# Mutational analysis of an antibody Fv against an archaeal target

The target was a dinitrogenase iron-molybdenum cofactor biosynthesis domain-containing protein from Archaea.

Target sequence: MIKMKIAVPTRGNRGLRDRVADTFSRAPYFTLVTVENGGITDKKVIQNKASEMNQGAGPMAARTLMDNGVDVLLSGEIGPGATSILEAFRIRIGNASKDEKVRDAVEKYLAQL

Starting Fv, numbered sequentially along each chain: VH: QVQLVQSGAEVKKPGASVKVSCKASGYTFTDYLYHWVRQAPGQGLEWVGWILSDVSFTFYAQKFRGRVTMTRDTSISTAYMELSRLRSDDTAVYYCARSRPDRGPYIFAYWGRGTLVTVSS VL: QAVLTQPPSVSGAPGQRVTISCTGSSSNIGAGQYVHWYQQLPGTAPKLLIYGNNNRPSGVPDRFSGSKSGTSASLAITGLQAEDEADYYCQSGTDSRADTVFGGGTQLTVL

Computed backbone of the complex, before any changes:
Amino acid sequence: MIKMKIAVPTRGNRGLRDRVADTFSRAPYFTLVTVENGGITDKKVIQNKASEMNQGAGPMAARTLMDNGVDVLLSGEIGPGATSILEAFRIRIGNASKDEKVRDAVEKYLAQL
Amino acid sequence: QVQLVQSGAEVKKPGASVKVSCKASGYTFTDYLYHWVRQAPGQGLEWVGWILSDVSFTFYAQKFRGRVTMTRDTSISTAYMELSRLRSDDTAVYYCARSRPDRGPYIFAYWGRGTLVTVSS
Amino acid sequence: QAVLTQPPSVSGAPGQRVTISCTGSSSNIGAGQYVHWYQQLPGTAPKLLIYGNNNRPSGVPDRFSGSKSGTSASLAITGLQAEDEADYYCQSGTDSRADTVFGGGTQLTVL
């Protein structure tokens, strides 16, 4: 039975009710959603320190997800450097539309498995 | 033809540093991960870390953090590994290997021939 | 304890089938991480033999095959030939997402 942690870049800290941010690297928050046996069992909101960096936001954001044990990123636009690093960290990349609720994005991803 | 050409054998004393090179030919150097893997005499393979050639981003195995530095020079298609504060148990053949992050970041389809580094007093 | 455990040696006569095991854990092989296999002839660099559990790169004979079940993987060699005498390494991930490790290696002797 599979346990996974899904990250979603979010505009705020409202958890599953929050909305997907426009971009990955400079989103102010990541909402981390724990899924066990096809159901959401936990969530945690973290601040994204990379959002304020002049350079290197993509690599830093990718490192943040790796350090938090993220298995899957559901996001909109991701820069090419960040994409390669996420792949090297074995983080799967799926799509989420901007303004989509976090819960909806996660449940849609799970239905496609 | 893809080739990874490594620098020649090195003999070092304990406490010194060594820098090994790996020059790529027969293809574009960018868009790959370059890995370093070592093998002590009569022993198995040990992964040291990787460098992403595009962005010069690195990741090292925990055992080597603080002693290893990986760099690259895209103008001459060359990846480097430097190991500092050498000990006798760093004596090994050091291989470079290449993978594609998008196709399997740890599938080592191409290997250099290895560089023997001997650390002895 | 080794992350990936292989028998230190195996042997077989020409024409026979041998298998080489690679035992991991629920946190790597059992969590769905891929297993790759390498052949190393004496004095040479390793050569990719099997990737992604069971795929053969171009140039690898079909008498080499890989499989994975539970927390273990296996390399099978059928129709054993003298040139198959080599060291064989499995490779997979650790529970540290960004690392890779090799098994301890298996020396195959052709009798």

All structures and binding outcomes were computational predictions, not measurements.

## Heavy V55T and F57V, light G93E and A98W

Prediction placed this variant far below its parent, the starting Fv. Heavy F57 had rested against target P59, I85 and F89, and light A98 against F89, while the other mutated residues only grazed the target. No reliable complex emerged. Valine may have underfilled this hydrophobic patch, or tryptophan crowded it.

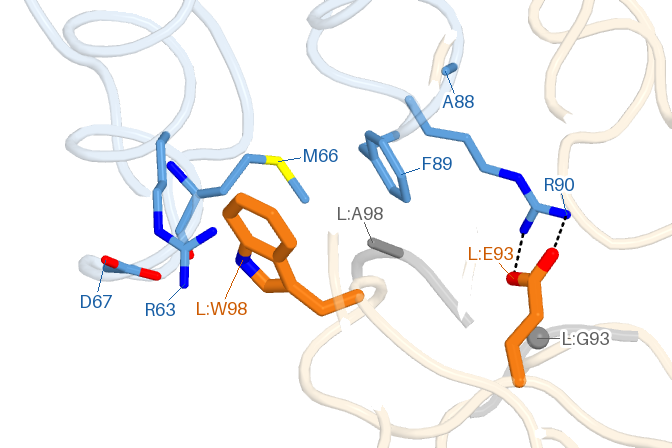
Light A98W and G93E near target M66, F89 and R90, with old side chains gray, new ones orange and target residues blue. These views use one predicted model apiece and draw its polar contacts as dashes; only those that persist from model to model count as bonds in the text.

## Heavy P105S, light R97L

The Fv carrying these mutations greatly underperformed the parent in predicted binding. Light R97 had formed a salt bridge with target D71 and hydrogen bonds to the backbone of target V70 and R90, which a leucine side chain cannot make. Heavy P105 had contacted target A88. The variant's placement was uncertain, and either mutation could have been responsible.

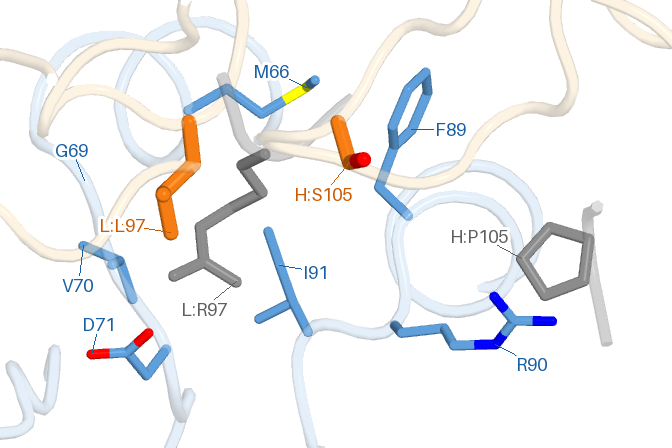
Light R97L and heavy P105S with target V70, D71 and R90.

## Heavy T30K, S99T and I107V, light D95N

These mutations left modelled binding about where it was and were not kept. None of the positions consistently touched the target before or after, which probably explained the tolerance. Nearby packing shifted: heavy W50 gained target I85, for example, while heavy L33 lost target A88.

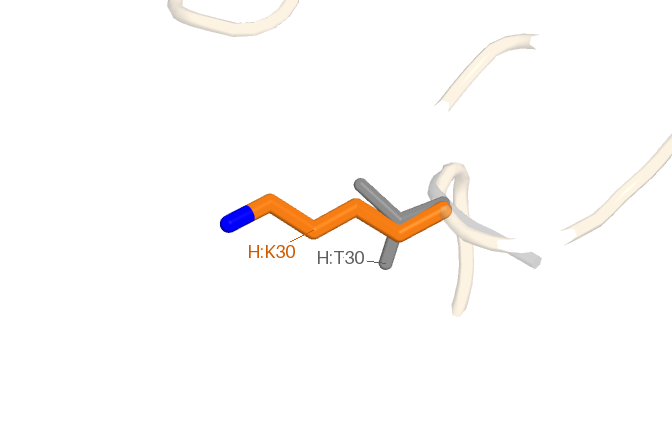
Heavy T30K, with the parent overlaid on the new pose and no target residue close enough to draw.

## Heavy W50V, light R97N, A98D and T100Q

Overall, this variant was predicted to bind much more weakly. It had no dependable pose, and several causes were plausible. Heavy W50 had covered target A88 and F89 with a ring far larger than valine. Light R97N removed the charge paired with target D71, and light A98D put a carboxylate where alanine had met target F89.

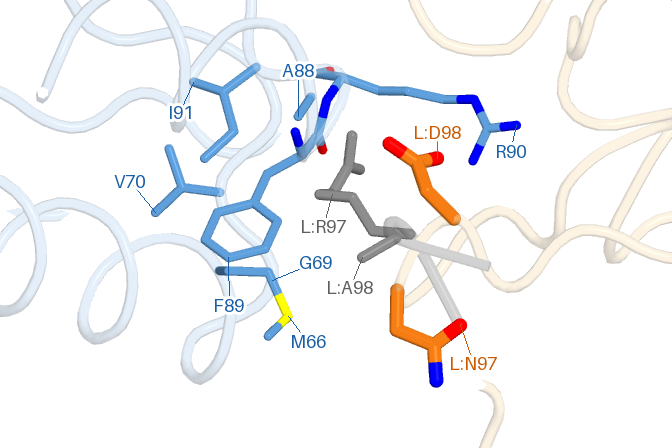
Light R97N and A98D, overlaid on the parent's pose, near target M66, F89 and R90.

## Heavy F57Y, light A98L

This pair was strongly unfavorable for computed binding. Both original residues had contacted target F89, and the variant could not be placed with confidence. The hydrophobic patch may have had little room for an added hydroxyl or a longer aliphatic side chain.

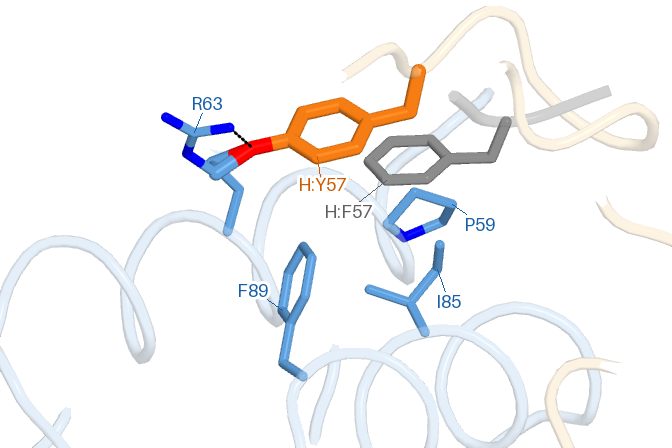
Heavy F57Y beside target P59, R63, I85 and F89.

## Heavy L33Y and Y106F

Predicted affinity declined sharply with these mutations. Heavy L33 had lain against target A88, while heavy Y106 had hydrogen-bonded to the A88 backbone and leaned on target R90. No trustworthy structure resulted, but loss of the hydroxyl at heavy 106 and extra bulk at heavy 33 were both plausible causes.

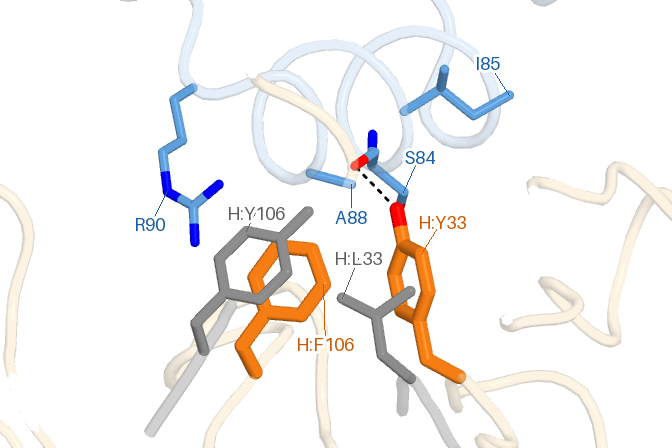
Heavy Y106F and L33Y near target A88 and R90.

## Heavy V55L, P101N and D102H, light A98Q

Modelling ranked this combination far beneath the parent. Heavy P101 had contacted target S84, and light A98 target F89, whereas heavy V55 and D102 were peripheral. Polar replacements may have disrupted that packing, although the binding mode was too uncertain to tell.

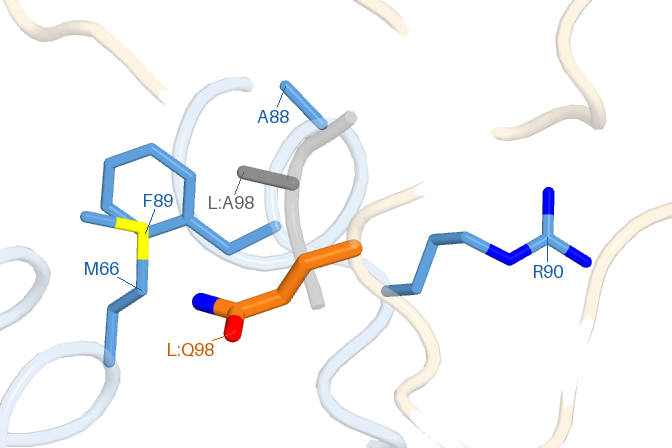
Light A98Q near target M66, A88 and F89.

## Heavy D54H, D102G and R103P, light Q33N

The Fv carrying this set greatly outperformed the starting design in predicted binding and became the parent. Heavy H54 hydrogen-bonded to target S84, where aspartate had made no lasting contact. Heavy G102 formed a backbone-to-backbone hydrogen bond with target E87, which heavy D102 had only brushed. Heavy P103 newly engaged target R92, and light N33 lost a marginal contact with target R90.

Removing an acid near target E87 and a base near target R92 may have let the loop approach more closely, though no mutation was tested alone. Elsewhere, heavy P101 gained target E87 and heavy V55 gained target I85, while the losses included a backbone hydrogen bond from light D99 to target R90.

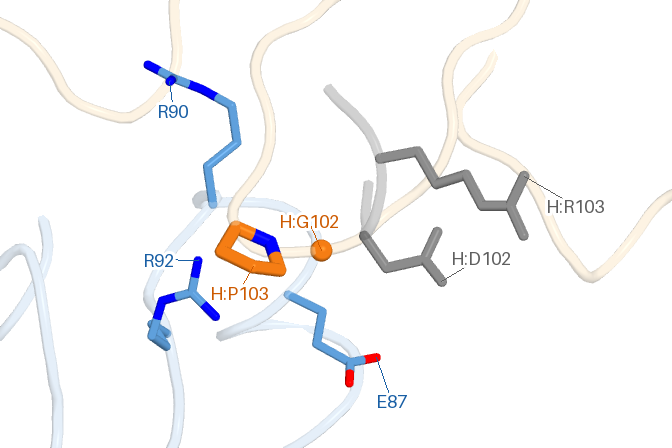
Heavy D102G and R103P near target E87, R90 and R92, with the earlier Fv overlaid on the new pose.

## Heavy P101K and G104F

Placed in the new parent, these mutations shifted expected binding steeply downward. Heavy P101 had rested on target E87, and heavy G104 had skimmed target R90. No convincing pose was found. Replacing both a proline and a glycine could have changed the shape of CDR-H3.

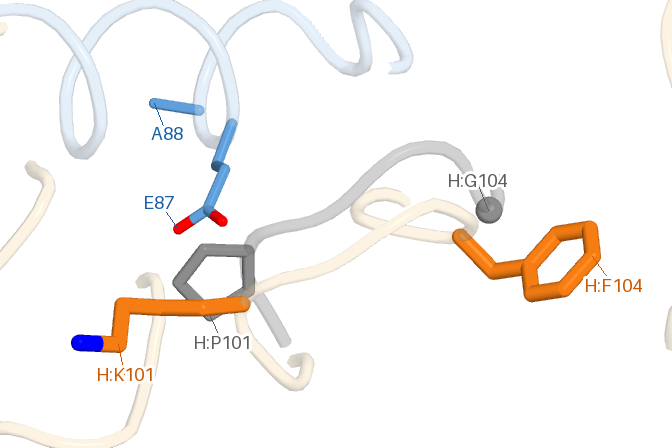
Heavy P101K and G104F, overlaid on the parent's pose, near target E87 and A88.

## Heavy P101K and P105T, light D95T and R97K

All told, this variant was predicted to bind more strongly, and it became the parent. Heavy K101 kept the contact with target E87 and added a hydrogen bond to target S84. This suggested that heavy G104F had harmed the preceding variant, although the accompanying mutations here could have compensated for the lysine.

Light K97 retained the salt bridge to target D71. It gave up arginine's side-chain hydrogen bonds to the target backbone but also its close approach to the like-charged target R90, possibly easing repulsion. Light D99 regained its backbone bond to that residue. Heavy T105 stayed marginal, and light T95 remained without a stable contact.

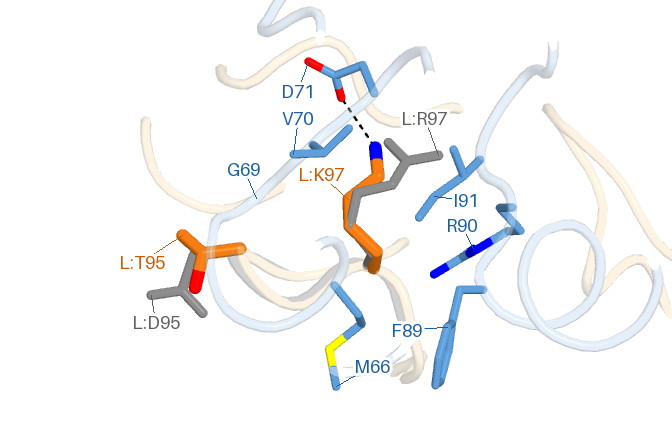
Light R97K and D95T with target M66, D71 and R90.

## Heavy H54Y, G102Y and Y106A, light K97R

This set was highly unfavorable for modelled binding. Heavy Y106A removed the side chain that had engaged target A88 and R90. Tyrosines replaced heavy H54 beside target P80 and S84, and heavy G102 against the target E87 backbone, where space was probably tight. With no reliable complex, these effects could not be separated from that of restoring light R97.

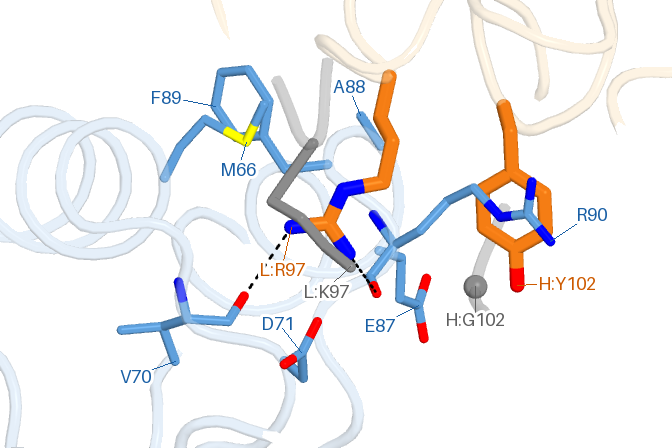
Light K97R and heavy G102Y with target D71, E87 and R90.

## Heavy S53A and H54D

Predicted affinity improved over the parent, and both mutations were carried forward. Heavy D54 lost histidine's packing against target P80 and S84 but kept a hydrogen bond to S84, which the same aspartate had lacked in the starting Fv. Heavy position 53 had no consistent contact before or after. The contacts did not explain the gain, but histidine was evidently dispensable in this background.

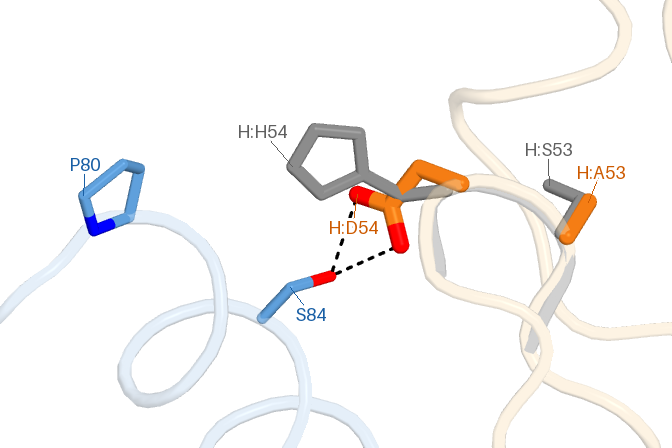
Heavy H54D and S53A near target P80 and S84.

## Heavy K101P and P103L, light K97R and D99V

Computation put this variant far below the parent. Heavy P101 contacted target E87 and A88 but lacked the hydrogen bond to target S84, and heavy L103 no longer held target R92. Light R97 kept the salt bridge to target D71 but lost packing against target M66, G69 and F89. Light V99 lost the backbone bond to target R90. These losses probably acted together.

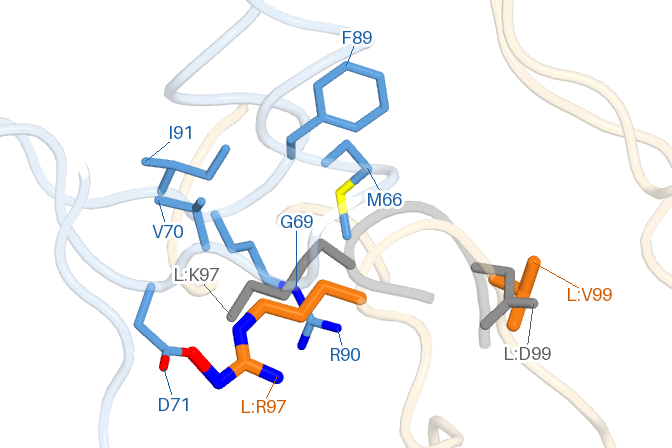
Light K97R and D99V near target M66, D71, F89 and R90.

## Heavy G102D and Y106H

The Fv with this pair fell far short of the parent in predicted binding. Heavy G102 and Y106 had hydrogen-bonded to the backbone of target E87 and A88, respectively. The new pose was unresolved, but aspartate may have repelled target E87, and histidine may have been too short to replace tyrosine's bond.

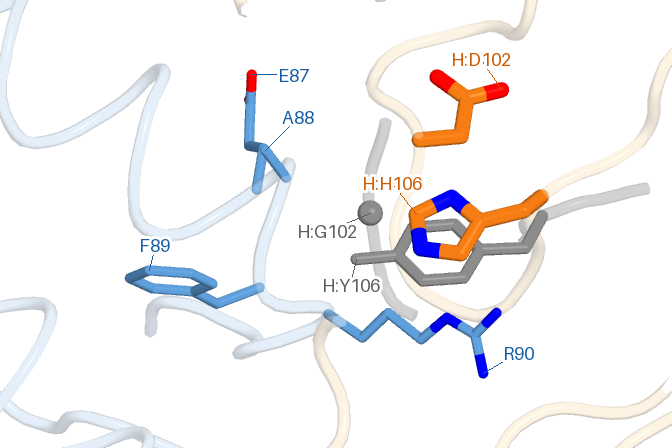
Heavy Y106H and G102D beside target E87, A88 and R90.

## Heavy L33N, L52N, F57L and P103N

Introducing these mutations severely weakened modelled binding. Heavy L33, L52 and F57 had together covered target P59, S84, I85, A88 and F89, while heavy P103 had met target R92. No well-defined complex remained, consistent with polar or smaller side chains fitting this largely nonpolar surface poorly.

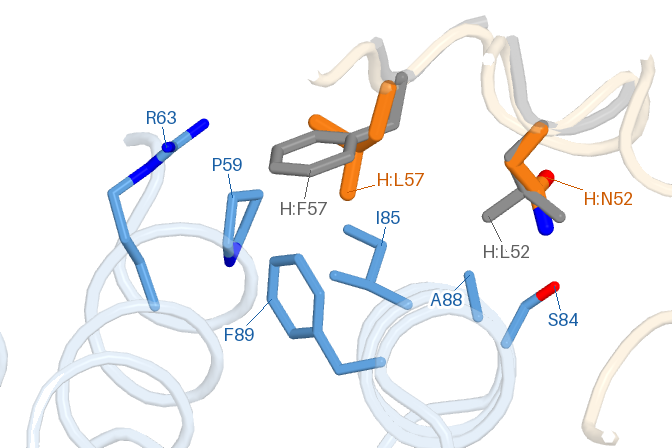
Heavy F57L and L52N, overlaid on the parent's pose, near target P59, I85 and F89.

## Final design and target preferences

The best design was the variant that added heavy S53A and H54D, and its predicted binding was far better than that of the starting Fv. It differed from the start by heavy S53A, P101K, D102G, R103P and P105T, and light Q33N, D95T and R97K.

Final sequence: VH: QVQLVQSGAEVKKPGASVKVSCKASGYTFTDYLYHWVRQAPGQGLEWVGWILADVSFTFYAQKFRGRVTMTRDTSISTAYMELSRLRSDDTAVYYCARSRKGPGTYIFAYWGRGTLVTVSS VL: QAVLTQPPSVSGAPGQRVTISCTGSSSNIGAGNYVHWYQQLPGTAPKLLIYGNNNRPSGVPDRFSGSKSGTSASLAITGLQAEDEADYYCQSGTTSKADTVFGGGTQLTVL

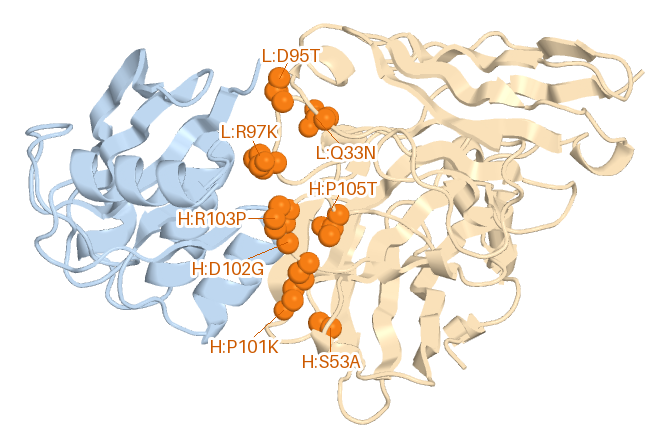
The final complex, with the target pale blue, the Fv pale orange and side chains that differ from the start as orange spheres.

The predictions favored a hydrophobic cover over the helical target residues P59, M66, I85, A88 and F89. It came from aromatic heavy W50, F57 and F59, aliphatic heavy L33, L52 and V55, and small light A98. Around it, they favored hydrogen-bonding side chains at heavy 54 and 101 for target S84, glycine at heavy 102 against the target E87 backbone, and proline at heavy 103 against target R92. Tyrosine at heavy 106 suited the target A88 backbone, and lysine at light 97 suited target D71. The backbones of heavy T105 and light K97 and D99 held target R90.

Because mutations always came in groups, these preferences for single positions were inferences. The predictions disfavored variants that shrank the hydrophobic cover or made it more polar, enlarged light A98 or the glycines at heavy 102 and 104, replaced heavy Y106, or removed the positive charge at light 97.